Biochemist: This site on an EexN family lipoprotein mixes greasy helical side chains with lysines, beside a polar loop. How does an antibody Fv cover the grease while satisfying the charged and polar groups?

The target sequence is: MTLNTRAVVSPLLILSLLALGGCEEKKTEQWYMAHHDELIQDYADCLQTQTFSSERCIPVVNAAKRSKHEPDVAAGIKHVKMEYLQRKTQPENPTS

The starting Fv is: VH: QVQLQESGPGLVKPSQTLSLTCSFSGFTRKRDLIRYGWIRQPSGKGLEWLAYISWNDDKDYNPSLKSRLTISKDTSKNQVSLKITSVTAADTAVYFCARAFLGFIFYWGQGTLVTVSS VL: DIQMTQSTSSLSASVGDRVTITCRASQRIDDDLAWYQQKPGKAVKLLIYYASILYSGVPSRFSGSGSGTDYTLTISSLQQEDFATYFCQQAYSDPTTFGQGTKLEIK

Here is the predicted structure of the unmutated complex.
Amino acid sequence: MTLNTRAVVSPLLILSLLALGGCEEKKTEQWYMAHHDELIQDYADCLQTQTFSSERCIPVVNAAKRSKHEPDVAAGIKHVKMEYLQRKTQPENPTS
Amino acid sequence: QVQLQESGPGLVKPSQTLSLTCSFSGFTRKRDLIRYGWIRQPSGKGLEWLAYISWNDDKDYNPSLKSRLTISKDTSKNQVSLKITSVTAADTAVYFCARAFLGFIFYWGQGTLVTVSS
Amino acid sequence: DIQMTQSTSSLSASVGDRVTITCRASQRIDDDLAWYQQKPGKAVKLLIYYASILYSGVPSRFSGSGSGTDYTLTISSLQQEDFATYFCQQAYSDPTTFGQGTKLEIK
Repeated sequence: MTLNTRAVVSPLLILSLLALGGCEEKKTEQWYMAHHDELIQDYADCLQTQTFSSERCIPVVNAAKRSKHEPDVAAGIKHVKMEYLQRKTQPENPTS
Repeated sequence: QVQLQESGPGLVKPSQTLSLTCSFSGFTRKRDLIRYGWIRQPSGKGLEWLAYISWNDDKDYNPSLKSRLTISKDTSKNQVSLKITSVTAADTAVYFCARAFLGFIFYWGQGTLVTVSS
Repeated sequence: DIQMTQSTSSLSASVGDRVTITCRASQRIDDDLAWYQQKPGKAVKLLIYYASILYSGVPSRFSGSGSGTDYTLTISSLQQEDFATYFCQQAYSDPTTFGQGTKLEIK
């Protein structure tokens, strides 16, 4: 059975993530590079939970790196980082 | 409060290995995004980043120096160490320990001078 | 590598003066820039991150501005304790790089 390049890549990536992460639907690095709003939202979650090396967050972080030249991704990730750092560095919430 | 204290040999002979240790106190968190590392300032030159290590043992090295650098940590002692092999006079510098988050260095040590001389 | 240039290596000023220290990146760095203060024998202190955000505990006389490649640190009314070396850092791309520093000397 031969799938086109897009179809073959997508099923293999989903199966690999399911084998590692259980039954939850997995969004791939390639998917995030095409879905910038979700990329930025999930980047914020991964930052808040401090889990960039987790199975869920690896594709998010990688997509953000590969898309950092795109203006909407650059602006969104910058905003998420600035907001997080300002919250963590205020007198009642020092960086830890 | 986070406090960082460098410890180093002061004087190292050429071709030997320079070893540095950073001890930190205050609080310790096992977080992927916190980086501990080393920055140096050679005499008469600017600051140069050397290496970072995360709590989950991810390591990043300055590519120009990578073949001579080894960073490691000992979490039971709250220590991060750097080794630089085959040192020359060009490695004479003040060495700073650093704790970074999202690329910015929120905590620095006071620096320790290492001189490479015969 | 992104080069960070502080064109002034030493600057003399009097207490009460407004002081501006500049930093230029060799390419745009998207405000991923920090300013640090170093005094001999003391730990380096973060002053400003993301070009303009004042770090907690830093006096309000310190401010940062700029965008693209050109950034400034301003001390609105210089105090005796502000005698130090100031340097910038880009955090936009690896390897992170630093300006050469500007030593602020009191006349």

Structural biologist: The structures and binding effects are all computed, not measured, and may be mistaken. Numbering runs sequentially along each chain rather than by an antibody scheme. Binder residues carry VH or VL, and the rest are the target's. The template is the best design so far.

Biochemist: Does the VH F106K variant lose affinity?

Structural biologist: Yes, predicted affinity falls. In CDR-H3, VH F106 rests against L85 and T89. The lysine variant can't be placed reliably, but putting a charge against leucine is a plausible cost. The template stays.

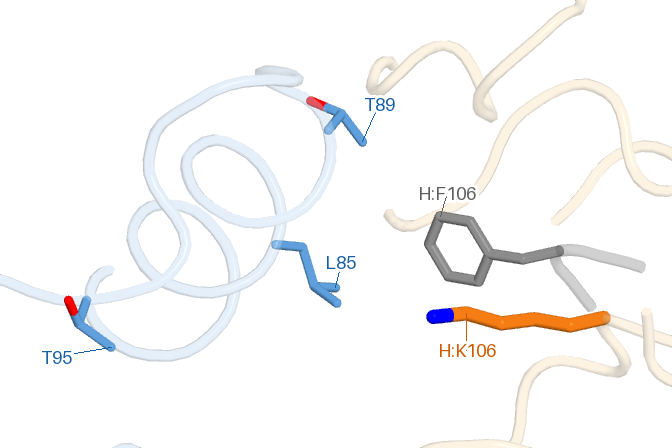
VH F106K near L85, T89 and T95, with the old side chain gray, the new one orange and target residues blue. Each close-up shows one of several predicted models, with close polar atoms joined by dashes; the discussion ignores those that don't recur across predictions.

Biochemist: Your verdict on VL D30L: tighter, looser or the same?

Structural biologist: About the same, as modelled. The aspartate only grazes A74 and K78. Leucine settles against A74, apparently to little benefit, and isn't kept.

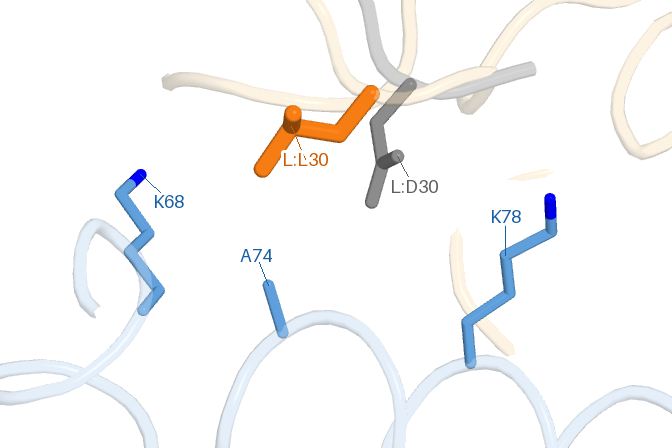
VL D30L with target K68, A74 and K78.

Biochemist: If VH F106I and VL I53V were the only differences, would binding stay the same?

Structural biologist: No, it's expected to decrease, so neither is kept. In the template, VH F106 covers L85 and T89, while VL I53 meets M82 and Q86. The variant has no dependable pose. Both side chains shrink, which may loosen packing, but this pair alone can't assign blame.

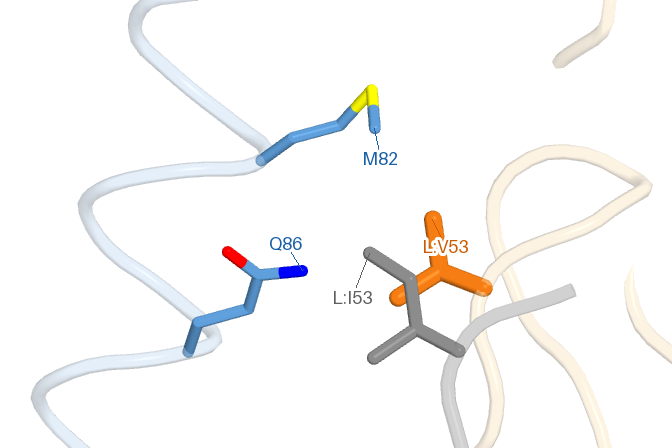
VL I53V with target M82 and Q86.

Biochemist: Does VH D32Y improve complementarity?

Structural biologist: No, predicted binding worsens. This CDR-H1 aspartate hydrogen-bonds to the backbone of F52 and S53, and to the S53 side chain. Tyrosine's placement is uncertain, but its bulky ring probably can't reproduce that compact polar grip. Aspartate stays.

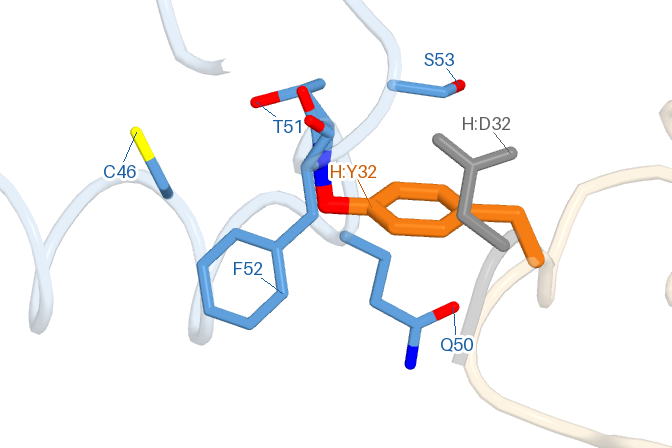
VH D32Y with target Q50, T51, F52 and S53.

Biochemist: Would VH L102W be preferred over the template?

Structural biologist: No, the template is predicted to bind better. The CDR-H3 leucine nestles among L47, K81 and L85. Tryptophan may be too large for that space, though there's no trustworthy pose to confirm it.

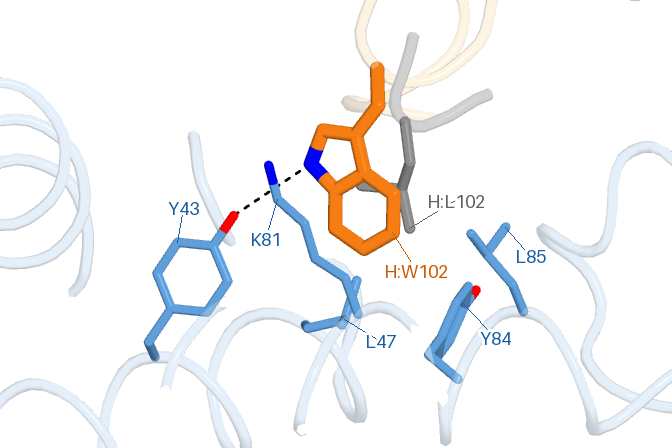
VH L102W with target L47, K81, Y84 and L85.

Biochemist: Assess whether VH F27S with VH F101E damages binding.

Structural biologist: It doesn't; computed binding improves, and both enter the template. VH F27 brushes T95, whereas serine makes no lasting contact. VH F101 lies against Y84 and L85; glutamate still touches Y84, hydrogen-bonds to it and forms a salt bridge with K88. The pose shifts, bringing VH D32 against T51, and VH L33 and VH L102 against Y84. The new polar pairing plausibly helps, but the mutations aren't separated here.

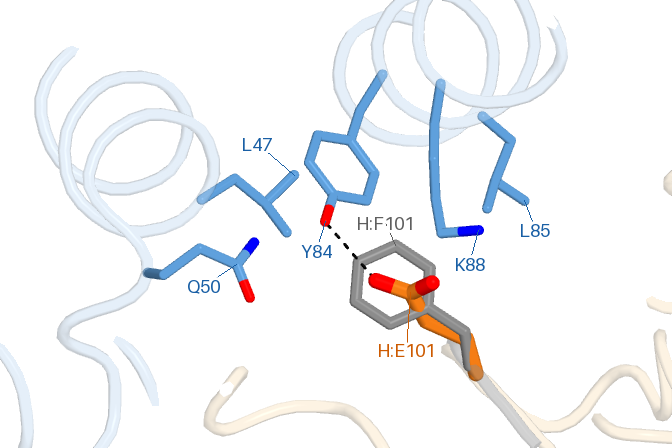
VH F101E with target Y84, L85 and K88.

Biochemist: Does combining VH E101W and VL Y92D cost affinity?

Structural biologist: Yes, in the prediction, so neither carries forward. Tryptophan contacts Y84, L85 and P91 but gives up glutamate's hydrogen bond and salt bridge. VL Y92 leans on K68 and makes a backbone hydrogen bond there, while aspartate scarcely reaches it. As the pose moves, VH L33 leaves L47 and Y84, and VH L102 leaves L47. Either mutation could be responsible.

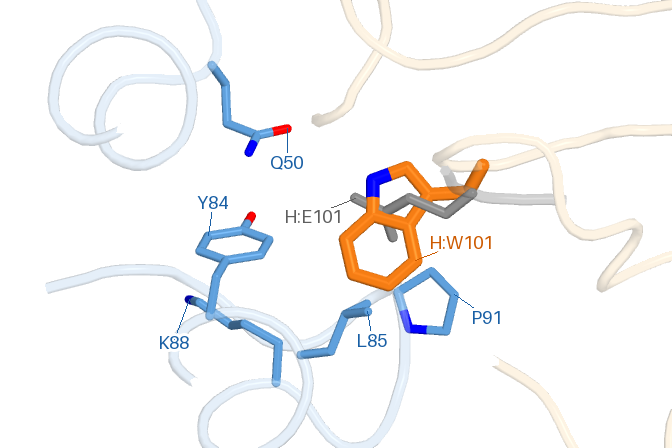
VH E101W with target Y84, L85, K88 and P91.

Biochemist: And VH R29E: tighter, looser or the same?

Structural biologist: Tighter, by prediction, and it joins the template. Neither side chain holds a steady target contact in this comparison, so contacts don't explain the gain. Swapping positive charge for negative may suit a lysine-rich surface at a distance.

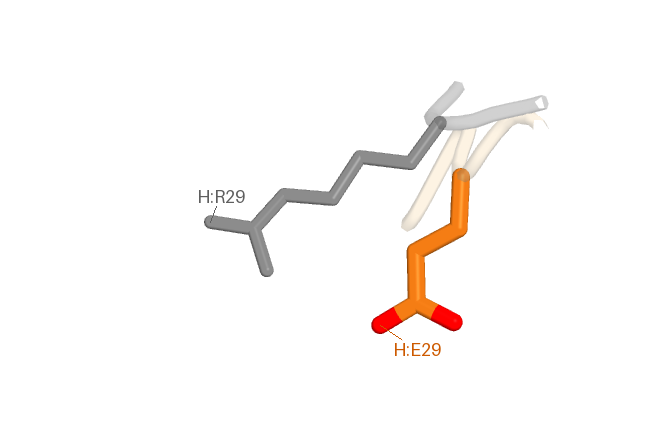
VH R29E, with no target residue close enough to be drawn.

Biochemist: With only VL Y50W changed, would binding remain the same?

Structural biologist: No, it's predicted to drop sharply. Either ring at this CDR-L2 position contacts K81, M82 and L85, but with tryptophan, VH L102 loses its packing against L47, as does VL D31 against K78. The larger ring may disturb the surrounding fit. Tyrosine stays.

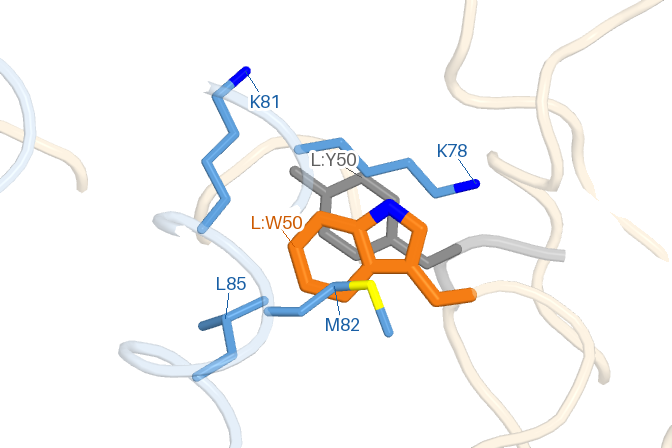
VL Y50W with target K78, K81, M82 and L85.

Biochemist: Does VH E101I make the interface more complementary?

Structural biologist: No, modelled binding is far worse. Glutamate touches Y84 and L85 and hydrogen-bonds to Y84; isoleucine retains only L85. A new hydrogen bond from VH R31 to Q50 apparently can't make up for losing Y84, so glutamate remains.

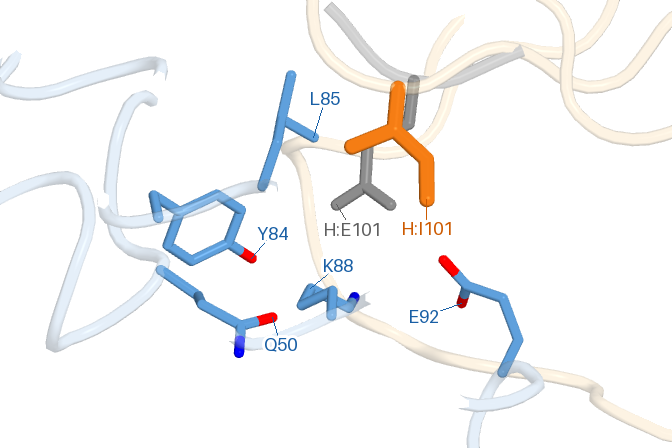
VH E101I with target Q50, Y84, L85 and K88.

Biochemist: Would VL D31Q engage the target better than the template?

Structural biologist: No, the template is expected to bind far better. The CDR-L1 aspartate forms a salt bridge with K78, which neutral glutamine hardly touches. VH E101 and VH F106 also lose L85, and VH L102 loses K81. There are gains, including a salt bridge from VL D32 to K81, but they don't compensate. The K78 pairing may help seat the wider interface.

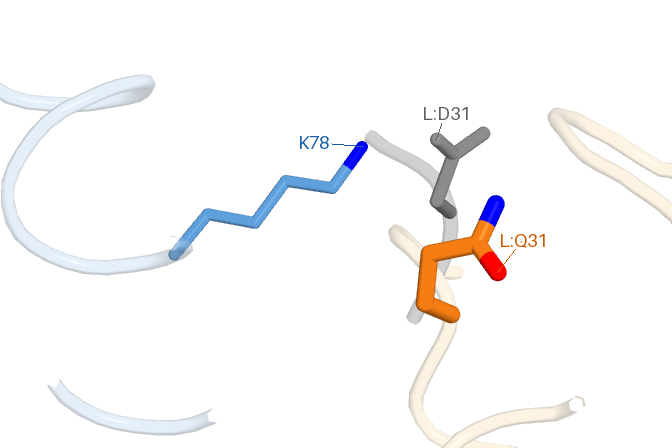
VL D31Q with target K78.

Biochemist: Does VH N56D harm binding?

Structural biologist: It doesn't; predicted binding is about level. In this comparison both CDR-H2 side chains merely skim S53, so the added charge seems to find little to do. The template keeps asparagine.

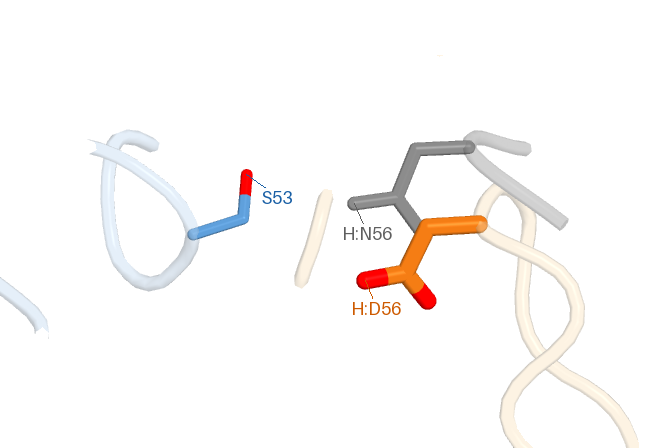
VH N56D with target S53.

Biochemist: Does the VH E101M variant lose affinity?

Structural biologist: Yes, computed affinity falls. Methionine keeps L85 but lacks glutamate's packing and hydrogen bond with Y84, and VH L102 loses Y84 too. A flexible nonpolar chain seems no substitute for the carboxylate, which stays.

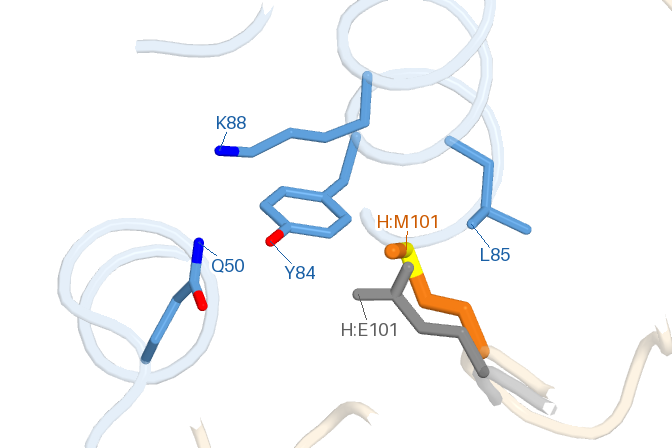
VH E101M with target Y84, L85 and K88.

Biochemist: What's the verdict on VL S93N: tighter, looser or the same?

Structural biologist: Much the same, as predicted. The CDR-L3 serine just brushes K68, and asparagine hydrogen-bonds to it. That bond may only replace one with water. The template is unchanged.

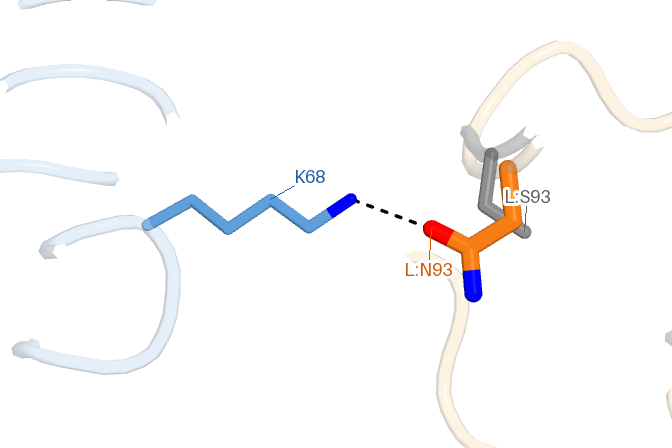
VL S93N with target K68.

Biochemist: If VH R31N were the only difference, would binding hold steady?

Structural biologist: No, it's predicted to increase, and the mutation is kept. Both side chains rest against Q50, but neighboring VH D32 gains a backbone-to-backbone hydrogen bond with Q50 and packing against F52 and S53. The smaller, neutral residue may let the loops sit closer.

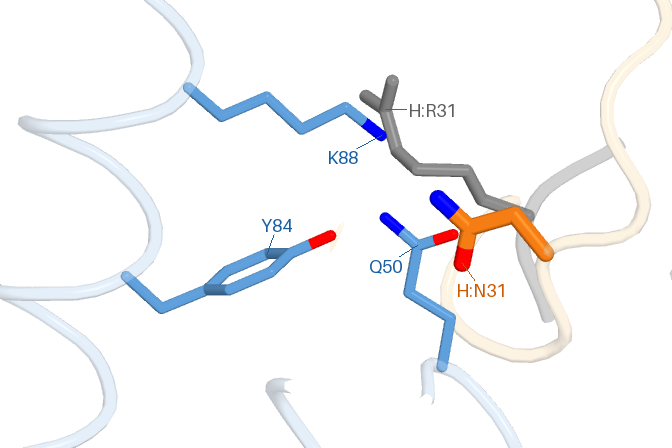
VH R31N with target Q50, Y84 and K88.

Biochemist: Does VL I53V alone improve complementarity?

Structural biologist: No, modelled binding is essentially unchanged, so isoleucine stays. Valine preserves the contacts with M82 and Q86. That points to VH F106I as the likelier cause of the earlier paired loss, although the template has since changed.

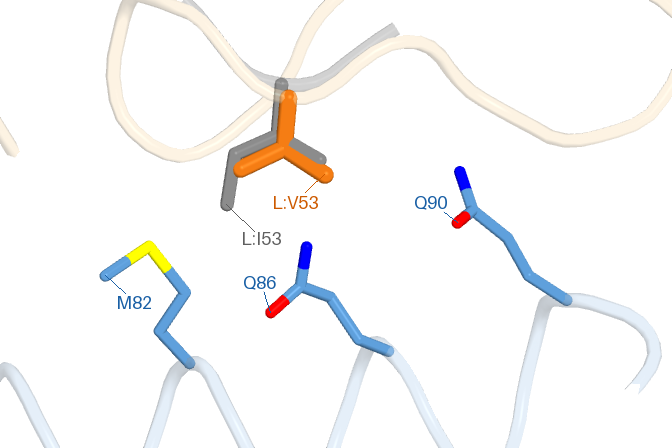
VL I53V with target M82, Q86 and Q90.

Biochemist: Which design comes out best overall?

Structural biologist: The one carrying VH F27S, VH R29E, VH R31N and VH F101E, which is predicted to bind far better than the start. Its interface is modelled with confidence, and here both VH E29 and VH E101 form salt bridges with K88.

Its sequence is: VH: QVQLQESGPGLVKPSQTLSLTCSFSGSTEKNDLIRYGWIRQPSGKGLEWLAYISWNDDKDYNPSLKSRLTISKDTSKNQVSLKITSVTAADTAVYFCARAELGFIFYWGQGTLVTVSS VL: DIQMTQSTSSLSASVGDRVTITCRASQRIDDDLAWYQQKPGKAVKLLIYYASILYSGVPSRFSGSGSGTDYTLTISSLQQEDFATYFCQQAYSDPTTFGQGTKLEIK

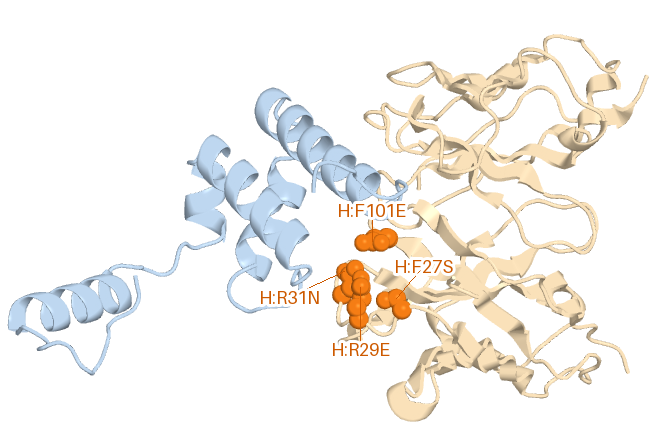
The whole final complex, with the target pale blue, the binder pale orange and side chains that differ from the start as orange spheres.

Biochemist: So what does this target want from a binder?

Structural biologist: The predictions favor a closely fitted hydrophobic center with acidic residues around it. L85 is surrounded by VH L102 and the rings of VH F104, VH F106, VL Y49 and VL Y50. Carboxylates suit VL 31, facing K78; VH 101, facing Y84 and K88; and VH 32, gripping the loop at F52 and S53. Nearby, glutamate at VH 29 and asparagine at VH 31 are preferred to arginine.

They disfavor tryptophan at VH 102 or VL 50, tyrosine at VH 32, lysine and probably isoleucine at VH 106, glutamine at VL 31, and nonpolar replacements at VH 101. An extra contact at the fringe, as at VL 30 or VL 93, brings no clear predicted gain.